# Fitting a nanobody to a Flavobacteriaceae DUF1801 protein

The surface in question is a patch of loops, with a little strand and helix, on a DUF1801 domain-containing protein from Flavobacteriaceae. It offers a nanobody aromatic rings, exposed backbone and some positive charge. Every structure and outcome here is computed, with each interface judged from a model rather than measured.

The target: MDNSKKVETYFQENHLFKEGIATLRNLAHKTEATETFKWHAPVYTINNKNVFWIARFKNHFGLGFFNGVLLSDPKKVLENAQEGKTFAMRHWKFTKNDEIDEEGVLSYMLEALENQKKGIDAKALRK

The starting nanobody: QVQLQQSGGGLVQAGGSLRLSCAASGRTDDTYVMGWFRQAPGKEREFVGGIFIVLGSTTYADSVRGRFTISRDDAKATVYLQMNSLKPEDTAVYYCATDDGDAFDPDDLSLWIWGQGTQVTVSS

Modelled complex:
Amino acid sequence: MDNSKKVETYFQENHLFKEGIATLRNLAHKTEATETFKWHAPVYTINNKNVFWIARFKNHFGLGFFNGVLLSDPKKVLENAQEGKTFAMRHWKFTKNDEIDEEGVLSYMLEALENQKKGIDAKALRK
Amino acid sequence: QVQLQQSGGGLVQAGGSLRLSCAASGRTDDTYVMGWFRQAPGKEREFVGGIFIVLGSTTYADSVRGRFTISRDDAKATVYLQMNSLKPEDTAVYYCATDDGDAFDPDDLSLWIWGQGTQVTVSS
Repeated sequence: MDNSKKVETYFQENHLFKEGIATLRNLAHKTEATETFKWHAPVYTINNKNVFWIARFKNHFGLGFFNGVLLSDPKKVLENAQEGKTFAMRHWKFTKNDEIDEEGVLSYMLEALENQKKGIDAKALRK
Repeated sequence: QVQLQQSGGGLVQAGGSLRLSCAASGRTDDTYVMGWFRQAPGKEREFVGGIFIVLGSTTYADSVRGRFTISRDDAKATVYLQMNSLKPEDTAVYYCATDDGDAFDPDDLSLWIWGQGTQVTVSS
């Protein structure tokens, strides 16, 4: 199954958060990101570099930003993606399909894409 | 930089099981993917399976699906490959590998960091 078909299957599968991740996908489609599928999740790239992913889980869904530490995060919604141990990756979680701040999410997606186009590397900020 | 130390492996009869380990040390907070690869004599290195650490999701090559299982111990920063129902064609050197934040595609190996390899031999 090619990546385009894997993406369609992922979003069409019956799941508690099907509508929520569809909303996130629609927002991603308003950006210039390329949609693909890696490691069982929709992944969004620009210039062949990973920028963010969309995923659903048993009790939440959301999106993660590979260089999320670079985001200004004015809404203070980003969390470390793996038990507080990720240097760069940040996650914005939702627990209800209808709680998505669409304007906010789109703004974060656009900032992340702009950072990637500028070639800003989160690892260069490590001390 | 992250460093990978492999253990496990060895000789086993067909139908048997082995468990491989891949322990990460150093800067492990930039690793998002851990992959297992293998290389049989005279063949190119091939993808076996991997884990997207952030999601806990796993993927497997068709040749090992249902027989191999990847798991992780976060406290030890260690990923395991449980290999069951082993066949002679599983004989290979097995490598673990990880990304450094951008190596998210198993077909793009330019940014991967590799373990030293461990021999698995399955006798008939």

Numbering runs sequentially along each chain, with no antibody scheme. At the outset, the nanobody's CDR1 loop lies by the target's F87, M89 and R126, while CDR2 and CDR3 meet around the target's W39. Each mutant is compared with the working design, the best so far.

## 1. D29→E and I53→W

The binder's D29, in CDR1, rests on the target's T86 and F87, shares a backbone hydrogen bond with F87 and forms a salt bridge with R126. Its I53, in CDR2, grazes Q82. Is this mutant predicted to bind less well than the start?

Yes, less well. The model cannot place it reliably, so there are no new contacts to explain why.

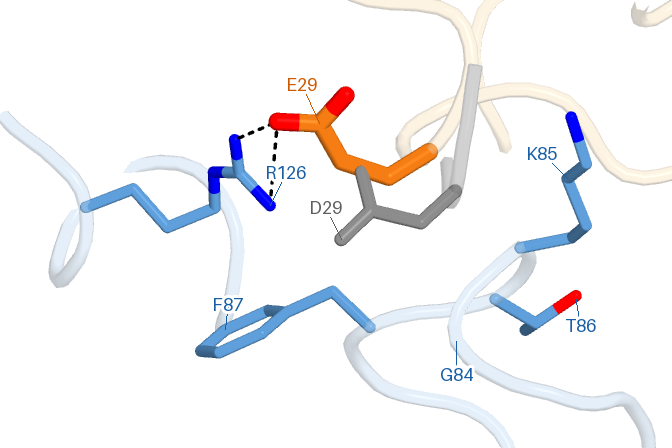
D29→E near the target's T86, F87 and R126, with the old side chain gray, the new one orange and target residues blue. Throughout, dashed lines are the polar contacts of just the one model drawn; the text goes by what most predictions agree on, which may be fewer bonds.

## 2. Y32→S and T59→N

In CDR1, Y32 lies against the target's M89 and hydrogen-bonds to its backbone. In CDR2, T59 touches the target's W39. Does the modelled mutant hold on as well as before?

No, it holds on less well, and its position is uncertain. Both replacements are polar, which may suit these greasy neighbours poorly.

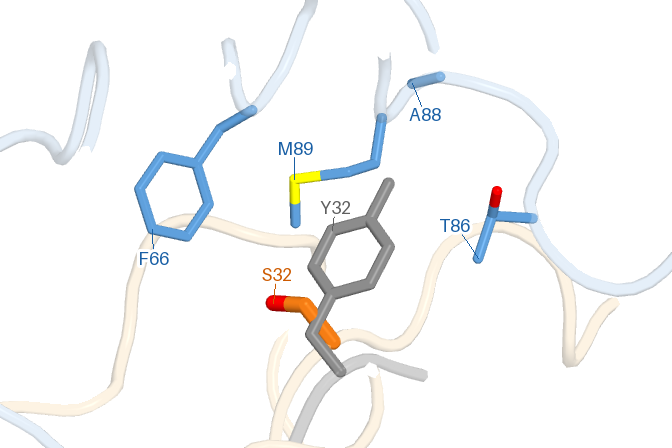
Y32→S beside the target's F66 and M89.

## 3. D29→N and F104→Y

D29 supplies a salt bridge to the target's R126. F104, in CDR3, nestles among the target's K38, W39, V43, N50 and F66, with a backbone hydrogen bond to W39. Good idea or bad idea?

Bad idea: predicted binding drops, and no dependable pose emerges. Asparagine lacks the charge for a salt bridge, but the two swaps can't be separated here.

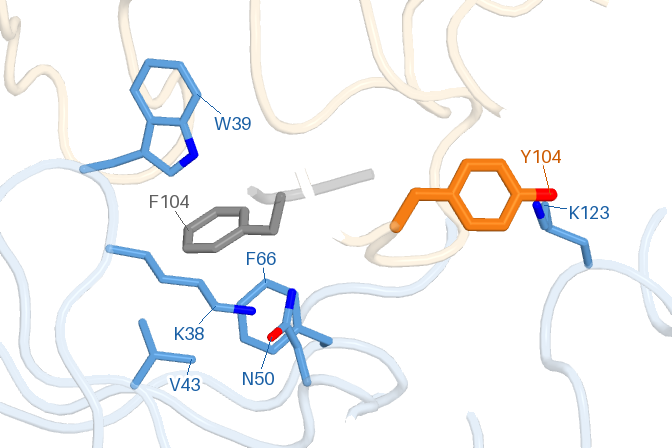
F104→Y among the target's K38, W39, V43, N50 and F66, with the mutant laid onto the earlier pose.

## 4. Y32→A and F104→Y

These swaps take away the ring bonded to the target's M89 and add a hydroxyl to the ring beside its W39. Is binding predicted to weaken?

No, it improves, and this becomes the working design. A32 still touches M89, without the hydrogen bond, while Y104 only brushes W39. The binder's F52 and A103 now reach the target's F66, and the backbone of its D102 bonds to N50, though D29 loses its packing against F87. The loops may settle better this way, but neither swap can claim the credit alone.

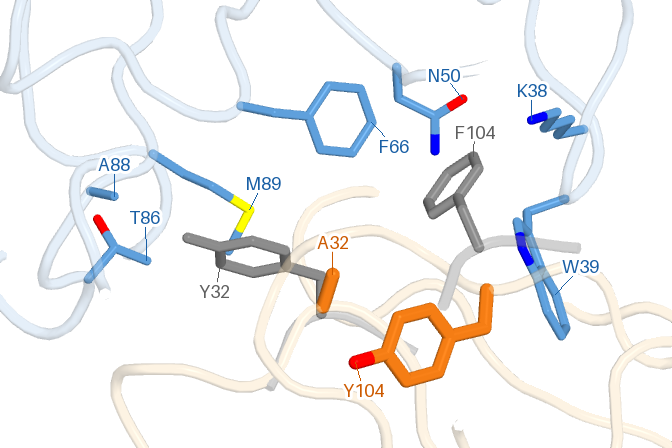
Y32→A and F104→Y with the target's W39, N50, F66 and M89.

## 5. F52→L and P106→L

F52, in CDR2, contacts the target's W39, W53 and F66. P106, in CDR3, also leans on W39. Is the mutant expected to keep its grip?

No, it holds on far less well, with no trustworthy pose. Leucine is hydrophobic, but it probably can't replace a flat ring among aromatics, or a proline that stiffens a loop.

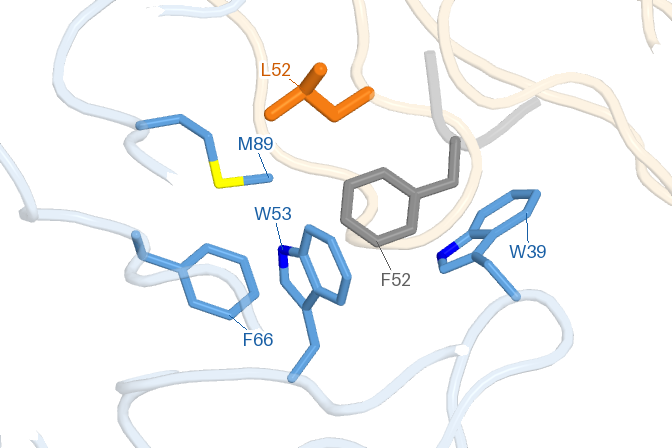
F52→L amid the target's W39, W53 and F66.

## 6. V54→L and P106→Y

V54, in CDR2, fits among the target's W53, A81, Q82 and M89, and P106 sits against its W39. Is enlarging both a good idea or a bad one?

A bad one: computed affinity falls sharply, and the model finds no convincing placement. Crowding at either site is plausible.

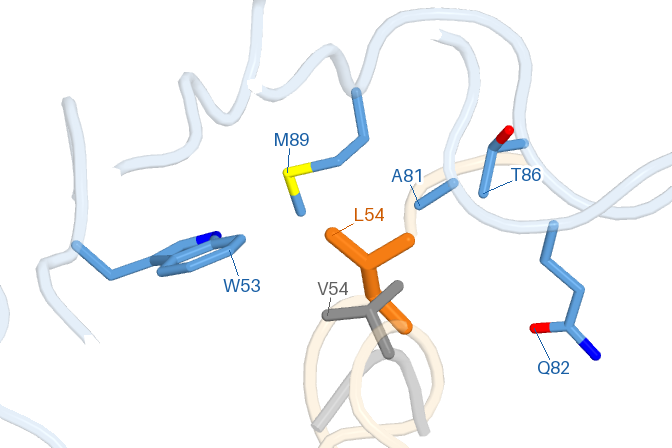
V54→L among the target's W53, A81, Q82 and M89.

## 7. D29→E and I53→W

The first pair returns, now alongside A32 and Y104. Here D29 touches the target's T86, bonds to F87's backbone and pairs with R126, while I53 skims Q82. Is the mutant predicted to bind less well than the working design?

No, it binds better, and both swaps stay. E29 keeps the backbone bond and packs against F87 as well as T86, though it lacks the salt bridge. The binder's new W53 still only skims Q82. Its D102 gains a hydrogen bond to N50's backbone, and its D100 stops packing against K123. The same pair lost earlier, so its effect evidently depends on the surrounding sequence.

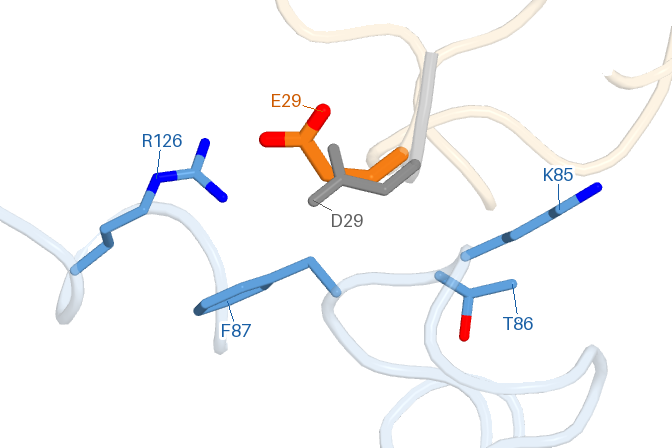
D29→E alongside the target's T86, F87 and R126.

## 8. L55→K and T58→K

In CDR2, L55 lies against the target's W53 and F57, and T58's backbone bonds to its H40. With two lysines, does the modelled nanobody hang on as well?

No, far less well, and it has no reliable pose. Putting a charge where leucine covered two aromatic rings is a likely cost, although position 58 may contribute.

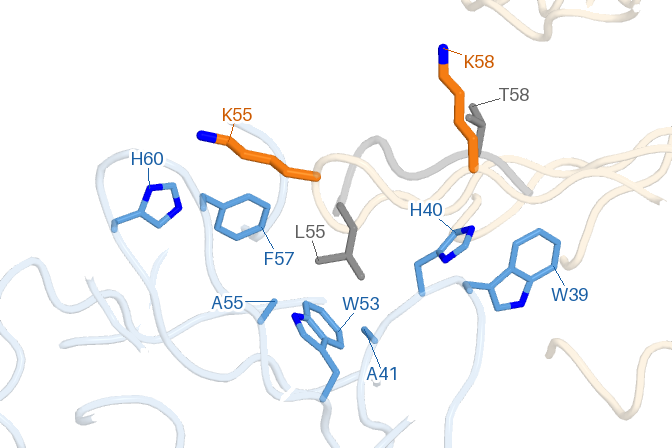
L55→K and T58→K near the target's H40, W53 and F57, with the mutant laid onto the earlier pose.

## 9. V54→L and G101→S

V54 is surrounded by the target's W53, A81 and M89, while G101, in CDR3, just reaches F66. Good idea or bad idea?

Bad idea: predicted binding plunges, and the placement is again uncertain. Two mutants carrying L54 have now fared badly, hinting at a tight space, though losing glycine's flexibility could also matter.

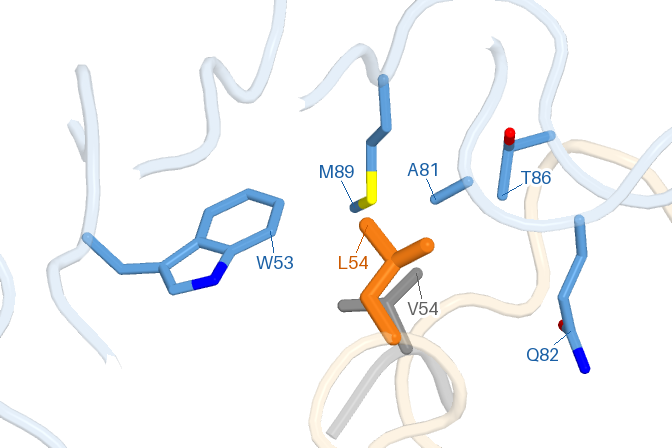
V54→L next to the target's W53, A81 and M89.

## 10. E29→D and Y104→L

E29 lies along the target's T86 and F87, and Y104 holds its W39 through a backbone hydrogen bond. Does the prediction show weaker binding?

Yes, much weaker. D29 keeps the same contacts, while L104 packs against K38, W39 and F66 without the backbone bond. The binder's D100 and D102 gain salt bridges to K123, but D100's backbone bond and D30's packing there disappear, and F52 leaves the target's W53. Filling the space at 104 may nudge other contacts out of place.

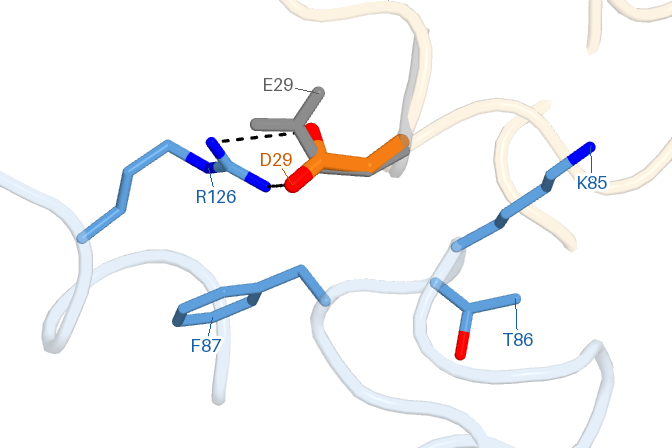
E29→D by the target's T86, F87 and R126.

## 11. T31→K and S57→R

T31, in CDR1, barely reaches the target's M89. S57, in CDR2, hydrogen-bonds to the backbone of its W39 and touches H40. Is the hold expected to survive?

No, it weakens greatly. K31 stays on the fringe, while R57 gives up both of serine's contacts and bonds to the backbone of the target's R56. The binder's D102 also loses its bond to N50's backbone, though E29 gains a salt bridge to R126. Arginine is probably too long for serine's close-range job.

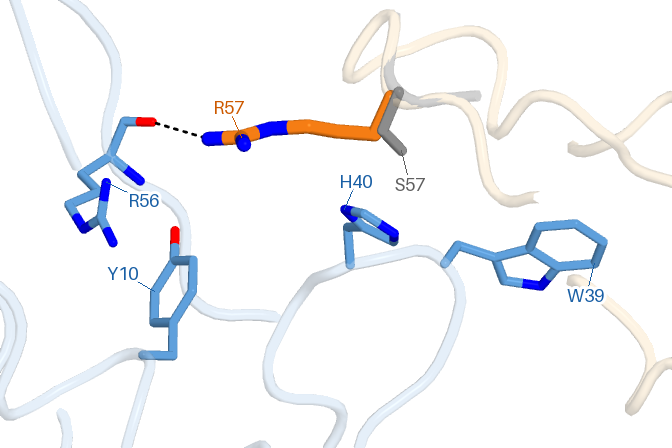
S57→R with the target's W39, H40 and R56.

## 12. R27→P and D102→E

R27, in CDR1, packs against the target's R126 despite their like charges. D102, in CDR3, rests on the target's N50 and hydrogen-bonds with it. Good idea or bad idea?

Bad idea: modelled affinity drops. P27 hardly touches R126, which now pairs with the binder's E29, and E102 keeps only its own backbone bond to N50. The lost packing may outweigh any relief from repulsion.

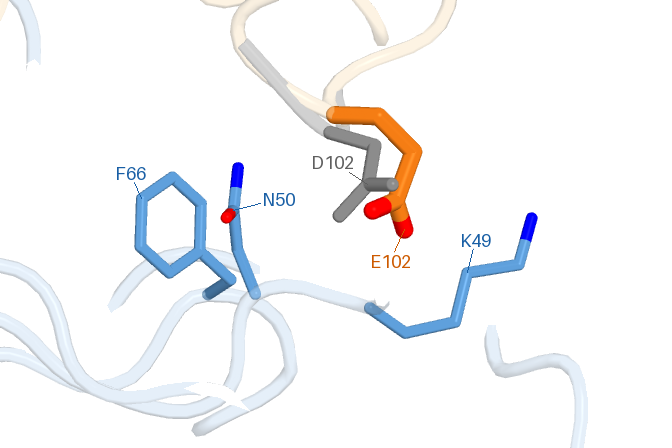
D102→E near the target's K49, N50 and F66.

## 13. R27→N and L55→Y

R27 sits against the target's R126, and L55 covers its W53 and F57. Is this mutant predicted to bind less well?

Yes, less well. Y55 extends to the target's A41 and A55 and hydrogen-bonds to its W53, but the binder's S57 slips off H40, and N27 scarcely meets R126. Both replacements of R27 have lost that packing, so arginine may be useful despite its charge.

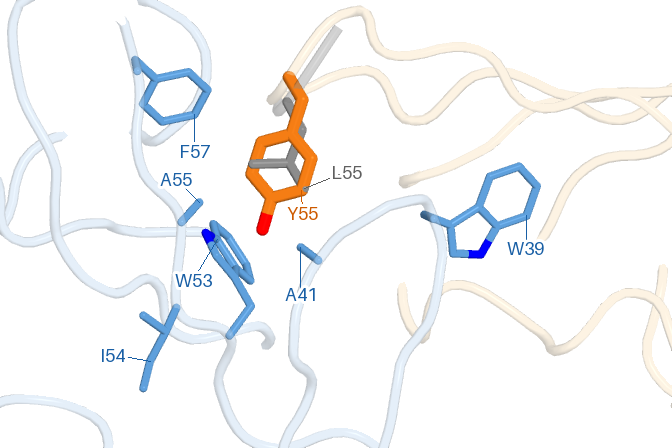
L55→Y among the target's A41, W53, A55 and F57.

## 14. D30→Y and D102→Y

D30, in CDR1, touches the target's K123 and forms a salt bridge with R126. D102 grips the target's N50. Does the computed hold match the working design's?

No, it is weaker, and the nanobody shifts. Y30 moves to K85 and Y102 to F87 and R126. The binder's D100 picks up a salt bridge to R126, but R27 leaves that residue and E29 leaves T86. The two acids probably helped keep the loops in position.

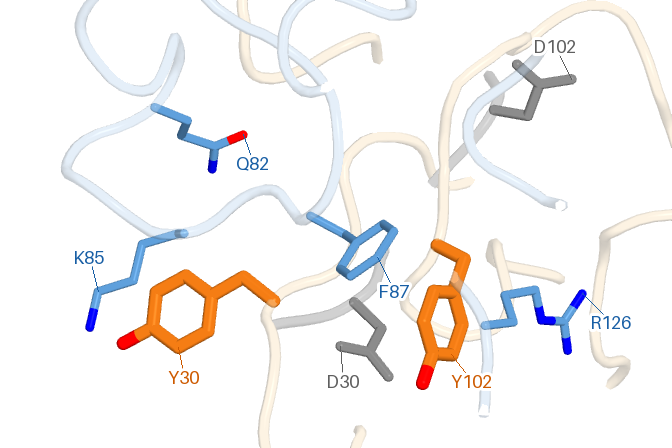
D30→Y and D102→Y with the target's K85, F87 and R126, the old binder laid onto the new pose.

## 15. G50→P and P106→D

G50, in CDR2, grazes the target's W39, and P106 presses against it. Good idea or bad idea?

Bad idea: predicted affinity drops steeply, and the nanobody adopts a different pose. P50 packs against W39, while D106 ends up faintly touching the target's N3. Every mutant lacking P106 has fared much worse, which suggests proline matters, though each carried a second swap.

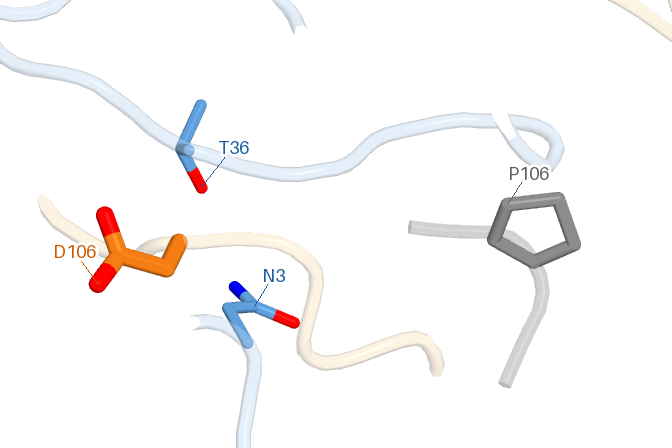
P106→D near the target's N3 and T36, with the old binder laid onto the new pose.

## 16. T59→L and Y104→A

T59 now hydrogen-bonds to the target's H40, and Y104's backbone bonds to its W39. Is binding predicted to suffer?

No, it improves, and this becomes the working design. L59 trades the hydrogen bond for packing against both W39 and H40. A104 keeps the backbone bond, although the binder's D102 loses its bond to N50's backbone. Leucine plausibly covers the rings better, and the large side chain at 104 appears dispensable, but the swaps were only tested together.

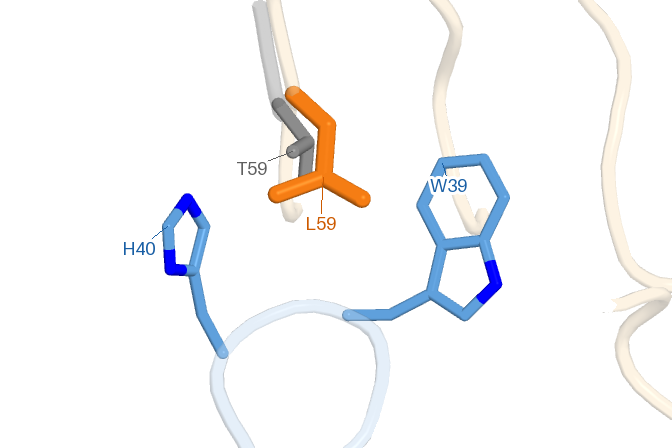
T59→L against the target's W39 and H40.

## 17. D30→Q and V54→M

D30 meets the target's K123 and R126, while V54 tucks between its W53, A81 and M89. Is the mutant expected to hold on as well?

No, far less well, and the model cannot settle on a pose. Losing the salt bridge, crowding valine's niche, or both could be responsible.

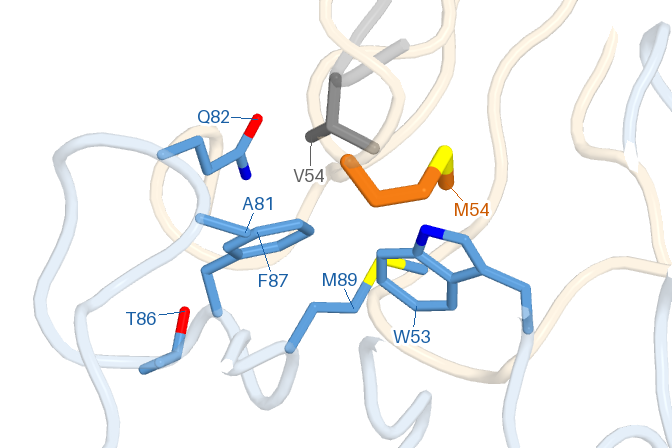
V54→M among the target's W53, A81 and M89.

## The resulting design

Mutant 16 is the best overall, with a confidently modelled interface and far better predicted binding than the start. It carries D29→E, Y32→A, I53→W, T59→L and F104→A.

Its sequence: QVQLQQSGGGLVQAGGSLRLSCAASGRTEDTAVMGWFRQAPGKEREFVGGIFWVLGSTLYADSVRGRFTISRDDAKATVYLQMNSLKPEDTAVYYCATDDGDAADPDDLSLWIWGQGTQVTVSS

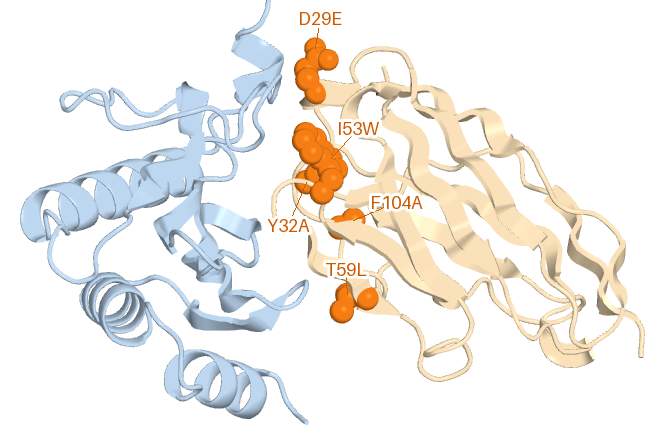
The final complex, with the target pale blue, the binder pale orange and side chains that differ from the start as orange spheres.

## What this target wants

Since all swaps came in pairs, these preferences are inferences. The predictions favor hydrophobic cover for the target's W39, supplied by the binder's V33, F47, F52, L59, P106 and W112. Around the target's W53, they favor an aromatic at binder position 52, a compact valine at 54 and leucine at 55. Alanine is enough at 32 and 104.

Polar contacts appear to set the alignment. The binder's small S57 and the backbones of its E29, T58, D100, D102 and A104 all hydrogen-bond to the target. Acids at 29 and 30 meet the target's R126 in the final model, with the binder's R27 packed alongside.

The predictions argue against enlarging binder position 54, replacing P106 or R27, neutralizing D30, and putting long positive side chains at 55, 57 or 58. Extra contacts at one position are no guarantee of a better fit, and a pair of swaps that loses in one background can win in another.